# Tuning an antibody against a DUF2922 protein from Facklamia lactis

How can an antibody cover a surface that is both greasy and acidic? The site on the DUF2922 domain-containing protein from Facklamia lactis spans an alanine-rich helix, hydrophobic strand residues and a loop mixing leucine and phenylalanine with carboxylates. A binder must bury the nonpolar groups without stranding the charges.

Target: MNPQTVLELQFRDGAGKARKITVKNPSEGLTAPATYEATQAIIGSDLFFSEEGTDLYAEALGARYVTRSKQEIFNAETYQPA

Starting antibody Fv: VH: QVQLVQSGAEVKKPGSSVKVSCKASGGSVLVQPISWVRQAPGQGLEWMGWIFLLLDMKNYAQKFQGRVIITADESSNTAYMELNSLKSEDTAVYYCAKKEYIYQYLGGGNVEVILSIWGQGTMVTVSS VL: DIVLTQTPLSLPVSLGDQASISCRSSQSHPYSDGSKRLHWYLQKPGQSPKLLIYKASNRESGVPDRFSGSGSGTDFTLKISRVEAEDLGVYFCSQPQRQELITFGAGTKLELK

Modelled complex:
């Protein structure tokens, strides 16, 4: 797995606001059924609610891998302008 | 089709430790929370704790705090329960069980926690 | 902490009898949605426990309709309208609580007279 890749589990909270959980160093190839099951376990947990008592994870919206990458265009230590 | 297959019976001396394994098939230990429950001979069920490996979360019943360590390994798809400082009253069958969240039709947010799939049990006998 | 008190602890029956098993919780809630978080398991001799009834009154798939659950608040009941031989064993009620902790009742042994 590219070390810049995370798994995002996306939710709507009990007030309708978008929320997410970011999993670092995720397993490769997680499937829709597997990630859906994980989101349902999170939704059913009695551990995640706001200070007002609203569920932070009420409805699953999706799961995705997110990778950040960089492409260096120049480096001042090695670039020599004509 | 999820199955949980546990390690074999063990005989231990007081003061020692035991580590029981629980291998999952048909599902992933990473995304399926696993609970541990024990049952002394002729007695009821006693919940020990659970693990949700994906989130690196676990919790133990207060009775076992400080003596129980629940872990899981994604690569072997196996959960473990280790109980330290064994006493004769720790003699029991130890079960792993898949913790499932059942949600009601009409909204998804109303989910109940059950133990849907159980391993076959591992007898641990603590005697001199 | 929730304490679940089951009565009776032993229930001798004849086949065909109606059986009634009680589970009383020391606390009536809370889950934020008001749902009834009381479940029933059956453990037949030599077997692992199996889920029978969830959310007080919902039968698990494959459970015969002679099993019914009812109750709310702190008082819950499991009834068997006509006991059959495969119904013998120990019945446990269970209630999850905060931080995903799970409490079991002490069990009710349904056995032949």
């Amino acid at each position: 797995m590219n070390p810049q890749t995370v798994l995002e589990l996306q939710f709507r909270d009990g007030a309708g606001k978008a929320r997410k959980i970011t999993v670092k160093n995720p397993s490769e190839g997680l499937t829709a059924p597997a990630t859906y099951e994980a989101t349902q376990a999170i939704i059913g947990s009695d551990l995640f609610f706001s200070e007002e008592g609203t569920d932070l994870y009420a409805e699953a919206l999706g799961a995705r891998y997110v990778t950040r990458s960089k492409q260096e265009i120049f480096n001042a230590e090695t670039y020599q302008p004509a | 089709q999820v199955q949980l297959v546990q390690s074999g019976a063990e005989v231990k001396k007081p003061g020692s430790s035991v580590k029981v394994s629980c291998k999952a098939s048909g599902g992933s230990v990473l995304v399926q929370p696993i609970s541990w429950v024990r049952q002394a001979p002729g007695q009821g069920l006693e919940w020990m704790g659970w693990i949700f490996l994906l989130l690196d979360m676990k919790n133990y019943a207060q009775k076992f705090q400080g003596r129980v360590i629940i872990t899981a390994d994604e690569s072997s798809n196996t959960a473990y329960m280790e109980l330290n400082s064994l006493k004769s009253e720790d003699t029991a069958v130890y079960y792993c069980a898949k913790k499932e969240y059942i949600y009601q039709y009409l909204g998804g947010g109303n989910v109940e926690v059950i133990l849907s799939i159980w391993g076959q049990g591992t007898m641990v006998t603590v005697s001199s | 902490d929730i304490v679940l008190t089951q009565t009776p602890l032993s229930l001798p029956v004849s086949l065909g009898d109606q059986a009634s098993i009680s589970c009383r919780s020391s606390q009536s809630h809370p889950y934020s949605d008001g749902s009834k978080r009381l479940h029933w398991y059956l453990q037949k001799p030599g077997q692992s426990p199996k889920l029978l009834i969830y959310k007080a009154s919902n039968r698990e798939s494959g459970v015969p309709d002679r099993f019914s659950g009812s109750g709310s608040g702190t008082d819950f009941t499991l009834k068997i309208s006509r006991v059959e031989a495969e119904d013998l064993g120990v019945y446990f009620c269970s209630q999850p609580q905060r931080q995903e902790l799970i409490t079991f009742g002490a069990g009710t042994k349904l056995e032949l007279k």

All structures and changes in binding here come from computation, not experiment. H: and L: mark heavy- and light-chain residues, numbered sequentially along each chain rather than by an antibody scheme; unprefixed residues are the target's. Each mutant is compared with the baseline, the best design so far.

## H:P33->L + H:Y101->R + H:V113->E

H:P33 in CDR-H1 rests on A41. In CDR-H3, H:Y101 covers Q40, A41 and G44, while H:V113 grazes G44. The predicted effect is neutral, so the baseline stays. The arginine keeps only Q40, and the leucine and glutamate make glancing contacts. Gains and losses may cancel.

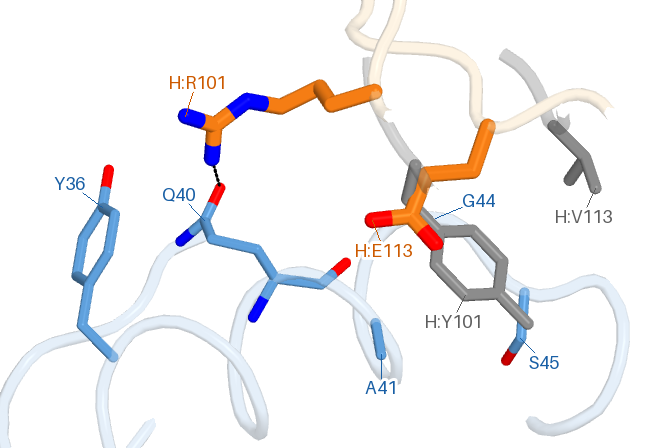
H:Y101->R and H:V113->E near Q40, A41 and G44, with old side chains gray, new ones orange and target residues blue. Only one of the repeated predictions is pictured each time, with dashes for its possible hydrogen bonds; the text follows the consensus of the predictions, so the two can differ.

## H:L30->W + H:G108->Y

H:L30 brushes S27 and L30, and H:G108 skims Q40, I43 and A58. The pair is predicted to destabilize the complex and is dropped. No reliable pose emerges; perhaps one or both large rings lack room.

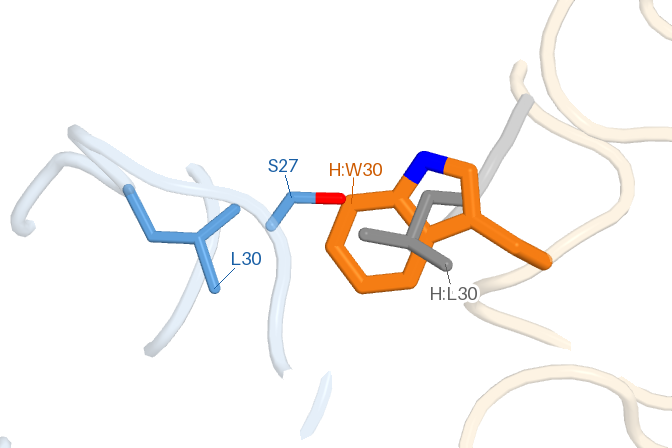
H:L30->W beside target S27 and L30.

## H:Y101->T + H:Q104->D + H:L115->V + L:Q99->G

H:Y101 lies along the helix, L:Q99 in CDR-L3 meets L47, and H:Q104 and H:L115 make no lasting contact. The predicted effect is positive, and this mutant becomes the baseline. The threonine and glycine touch the target only lightly, while L:Y31 gains F49. Smaller side chains may let the antibody settle differently, but no single swap can be credited.

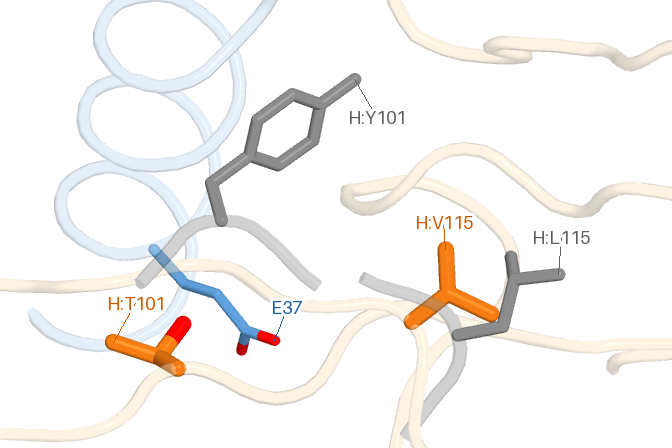
H:Y101->T and H:L115->V with E37, the old binder laid onto the new pose.

## H:V31->G + L:E100->N

H:V31 sits against A34, E37 and A38. L:E100 lies over S45 and L47 and hydrogen-bonds to the D46 backbone, despite that residue's like charge. These swaps are predicted to destabilize the complex, and neither is kept. The pose becomes uncertain, possibly because helix and loop both lose side-chain coverage.

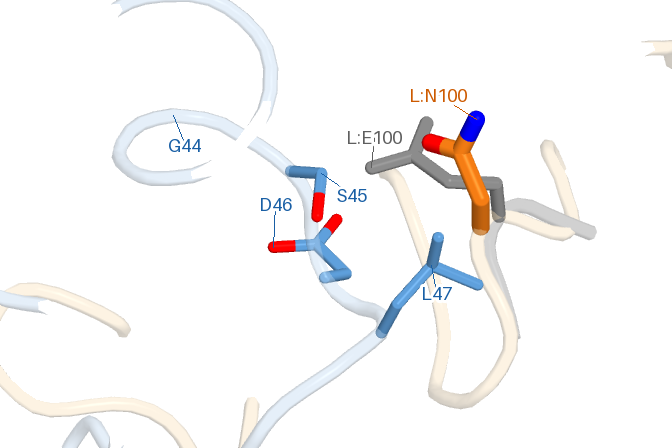
L:E100->N beside G44, S45, D46 and L47.

## H:F52->L + L:Y31->E + L:R98->E + L:G99->E

H:F52 in CDR-H2 covers A41 and I42. L:Y31 contacts F49 and D46, hydrogen-bonding to the latter's backbone, while L:R98 and L:G99 graze the same loop. The predicted effect is strongly negative, so the baseline stands. No dependable pose is found. Added carboxylates near D46 could be repelled, and losing the aromatic rings may also hurt.

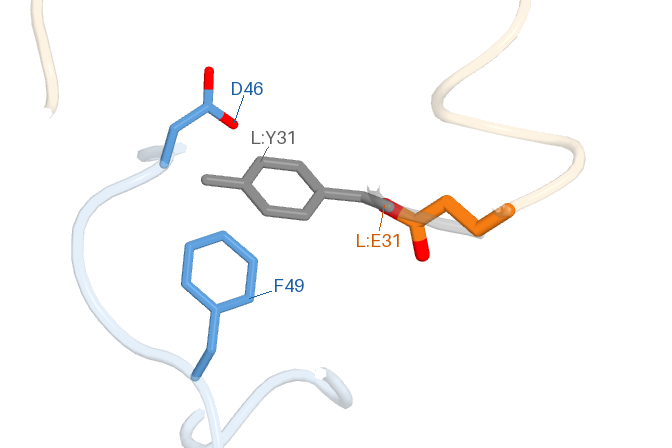
L:Y31->E near D46 and F49, the mutant laid onto the earlier design's pose.

## H:V111->Q

H:V111 in CDR-H3 leans on Q40. Predicted stability is essentially unchanged, and valine stays. Glutamine only brushes Y36 and Q40, suggesting that this contact contributes little.

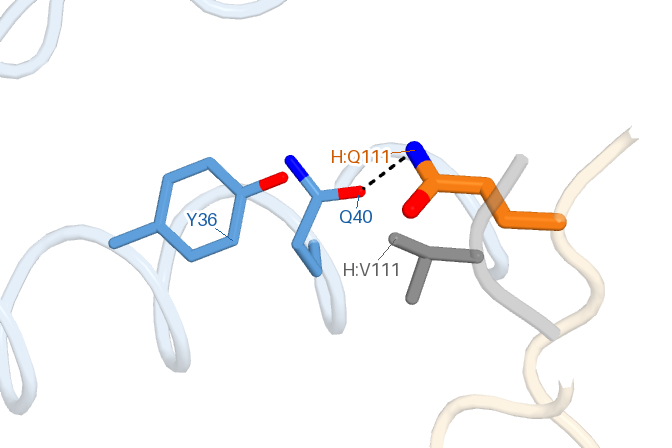
H:V111->Q beside Y36 and Q40.

## L:E100->P

L:E100 spans S45 and L47 and bonds to the D46 backbone. Proline is predicted to destabilize the complex and is discarded. It retains only L47. Losing the hydrogen bond and reach apparently outweighs any relief of charge repulsion.

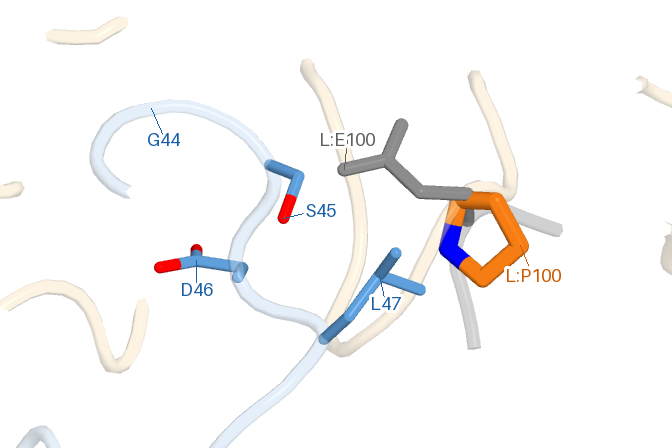
L:E100->P beside G44, S45, D46 and L47.

## H:P33->I + L:Y31->S

H:P33 now only grazes A41, while L:Y31 in CDR-L1 engages D46 and F49. Together the swaps are predicted to stabilize the complex, and both are carried forward. Isoleucine presses against A41, whereas serine leaves the interface. L:R98 takes up F49, H:L55 reaches I21, and H:K99 bonds to the G44 backbone. These gains plausibly outweigh the tyrosine's departure and some lost helix contacts.

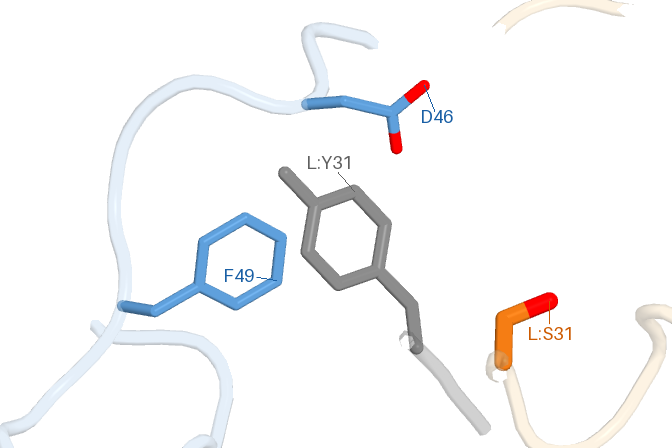
L:Y31->S near D46 and F49.

## H:F52->V

H:F52 rests against I42. With valine, the predicted effect is strongly negative, and phenylalanine stays. The model cannot place the antibody reliably. Being hydrophobic seems insufficient here: small helix residues such as A38 and A41 leave space that a broad ring probably fills best.

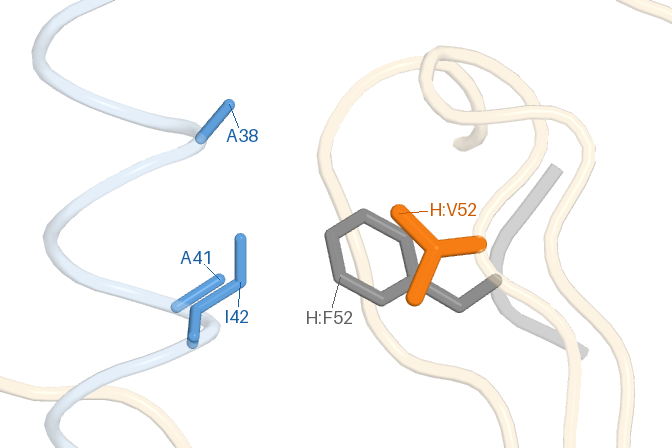
H:F52->V facing A38, A41 and I42.

## H:T101->R

H:T101 makes only slight contact with Q40. Arginine is predicted to stabilize the complex and joins the baseline. It lies along Q40 and forms a salt bridge with E37, which loses its hydrogen bond to H:Q32. A long, positive side chain seems to suit this polar part of the helix. The first mutant also carried it without net gain, but among different neighbors.

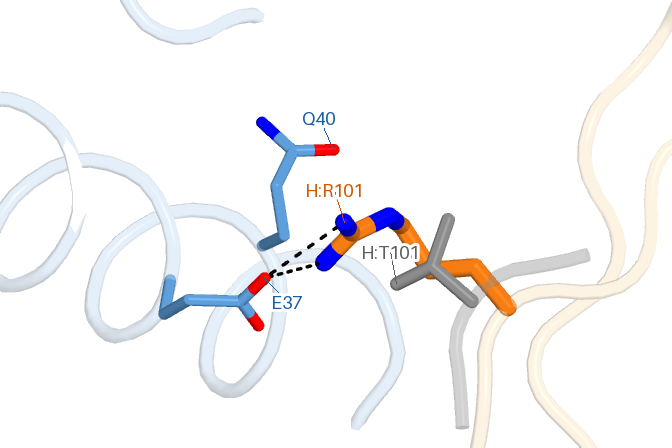
H:T101->R beside E37 and Q40.

## H:L30->V + H:I33->L + H:V113->E

H:L30 grazes S27 and L30, H:I33 skims A41, S45 and L47, and H:V113 sits on G44. The combination is predicted to destabilize the complex, leaving the baseline in place. The glutamate contacts Q40 and G44, and H:R101 loses its salt bridge to E37. The new acid might distract the arginine, though the other swaps could contribute.

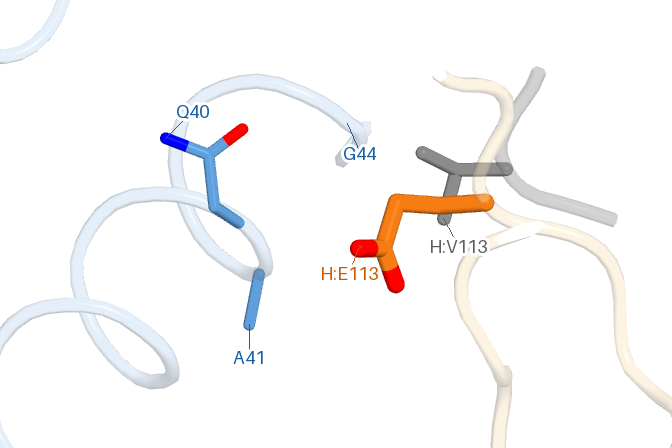
H:V113->E near Q40, A41 and G44.

## L:E100->G

L:E100 still holds S45, L47 and the D46 backbone. The predicted effect of glycine is strongly negative, so glutamate remains. Only a faint L47 contact survives at this position, and elsewhere the H:R101 salt bridge and H:K99 hydrogen bond disappear. As with proline, the loop seems to need a longer, hydrogen-bonding side chain, which may steady the whole pose.

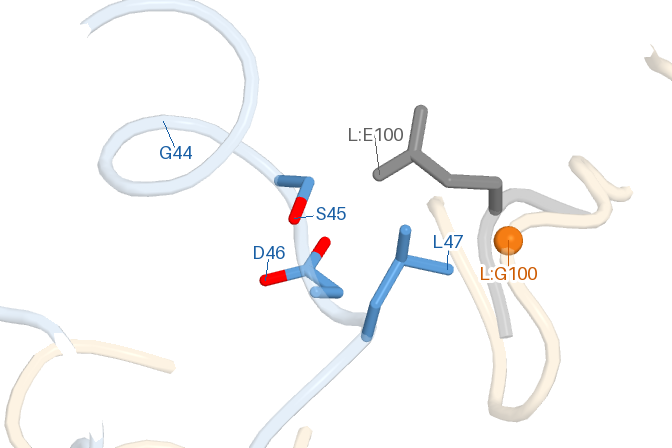
L:E100->G beside G44, S45, D46 and L47.

## H:I33->N + H:R101->E + L:G34->A + L:E100->G

H:I33 lightly meets helix and loop, H:R101 pairs with E37, L:G34 has no stable contact, and L:E100 grips the loop. This mutant is predicted to destabilize the complex greatly and is set aside. Its pose is unresolved. L:E100->G was costly alone, and reversing the charge beside E37 probably adds repulsion.

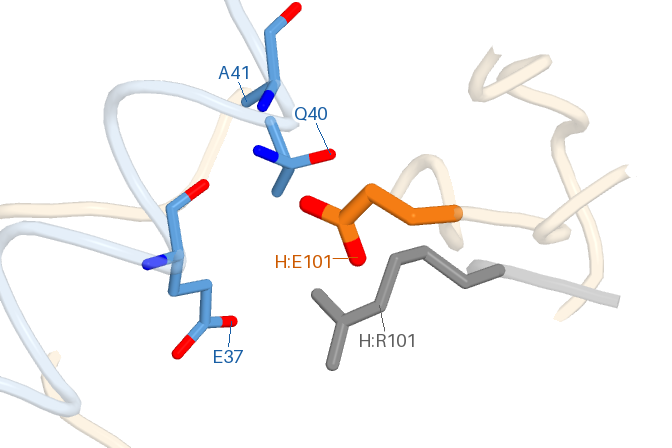
H:R101->E near E37, Q40 and A41.

## L:S35->L

L:S35 in CDR-L1 has no persistent target contact. The swap makes no appreciable predicted difference and is not adopted. Leucine finds no partner either, so its added surface presumably goes unused.

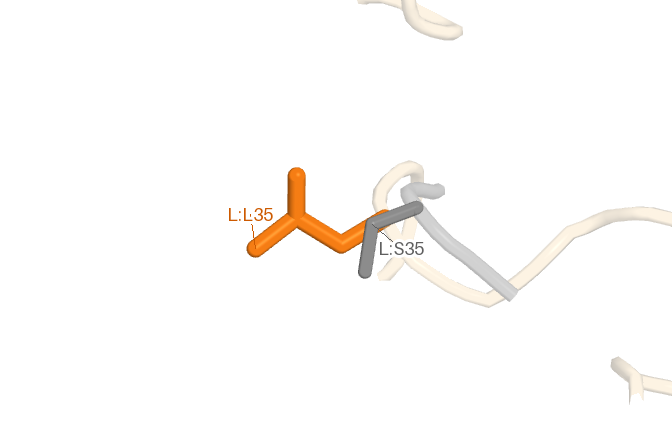
L:S35->L, with no target residue close enough to draw.

## L:R37->S

L:R37 in CDR-L1 forms a salt bridge with D46. The predicted effect is neutral, and arginine is retained. Serine loses the contact altogether. An exposed ion pair can be worth little because water competes for both charges, which may apply here.

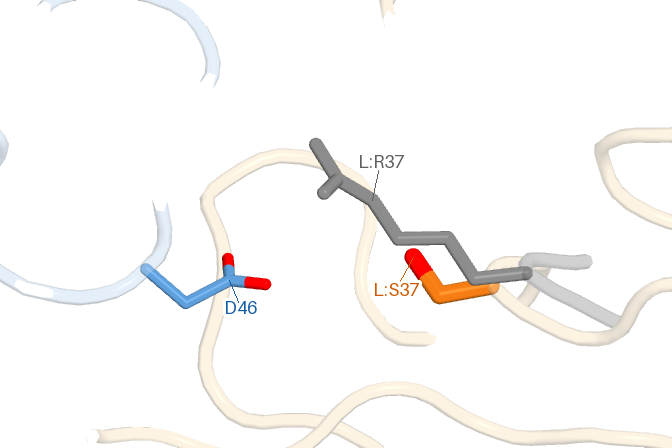
L:R37->S near D46.

## H:S28->L + H:I33->L + H:G108->P

H:S28 and H:G108 make no lasting contact, while H:I33 skims A41, S45 and L47. The trio is predicted to stabilize the complex and becomes the baseline. H:L33 nestles against L47 and F48, H:L28 brushes A34, and H:K98 gains a salt bridge with E37. Proline stays off the target but may stiffen CDR-H3. Leucine at H:33 also appeared in neutral and negative mutants, so any benefit probably depends on context.

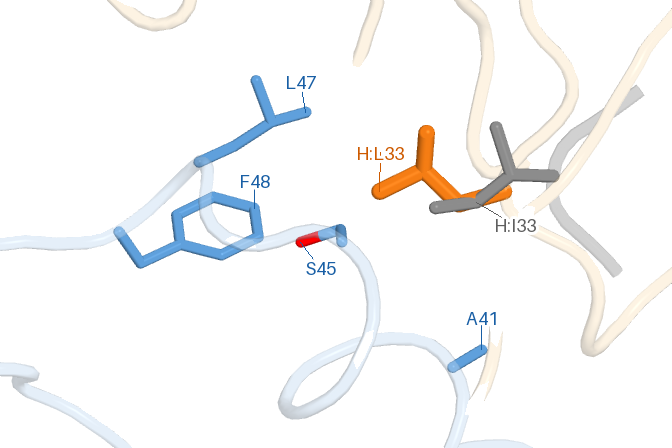
H:I33->L among A41, S45, L47 and F48.

## H:L55->D + L:R37->M

H:L55 in CDR-H2 lies against I21 and I42. L:R37 now bridges D46 and D55, contacts F49 and bonds to the G53 backbone. The predicted effect is strongly negative, and the pair is rejected. No trustworthy pose remains. Burying aspartate among isoleucines is a likely cause, though the arginine may matter more than it did earlier.

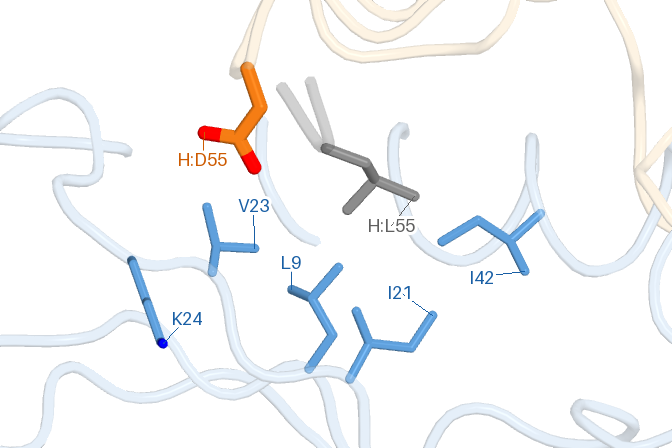
H:L55->D near L9, I21, V23 and I42, the mutant laid onto the earlier design's pose.

## The resulting antibody

The best design is the mutant made by H:S28->L + H:I33->L + H:G108->P. It also inherits H:R101, H:D104, H:V115, L:S31 and L:G99. Its modelled interface is confident, and it is predicted to form a far more stable complex than the starting antibody.

Final sequence: VH: QVQLVQSGAEVKKPGSSVKVSCKASGGLVLVQLISWVRQAPGQGLEWMGWIFLLLDMKNYAQKFQGRVIITADESSNTAYMELNSLKSEDTAVYYCAKKERIYDYLGPGNVEVIVSIWGQGTMVTVSS VL: DIVLTQTPLSLPVSLGDQASISCRSSQSHPSSDGSKRLHWYLQKPGQSPKLLIYKASNRESGVPDRFSGSGSGTDFTLKISRVEAEDLGVYFCSQPQRGELITFGAGTKLELK

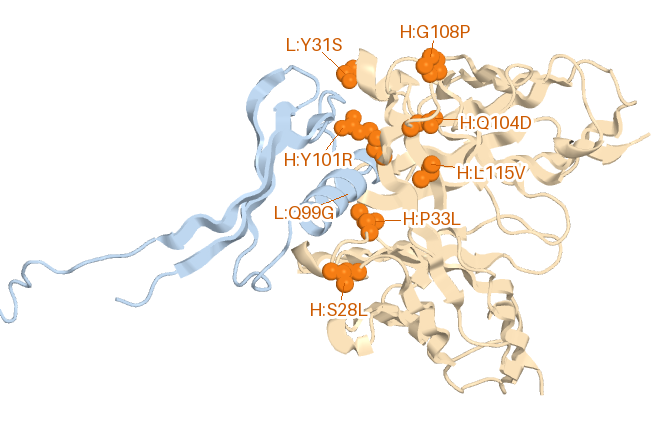
The final complex, target pale blue and binder pale orange, with side chains that differ from the start as orange spheres.

## What this target wants

The predictions favor hydrophobic cover from the heavy chain: a broad ring at H:52 over A38, A41 and I42, and leucine at H:55 against I21 and I42. H:L33 and H:W50 meet L47 in the final model, although their separate contributions are untested.

On the helix's polar side, they favor arginine at H:101. It ends up hydrogen-bonding to Q40 and the A58 backbone, while H:K98 pairs with E37. At the loop, they favor the long glutamate at L:100, which finally lies against L47 and F48. L:R37 and L:K55 pair with D46 and D55, though L:R37 was dispensable in an earlier baseline.

The clearest things to avoid are valine at H:52 and glycine or proline at L:100. Mutants with several swaps also caution, less directly, against new acids near E37, D46 or the isoleucine patch, and against adding large rings at H:30 and H:108 together.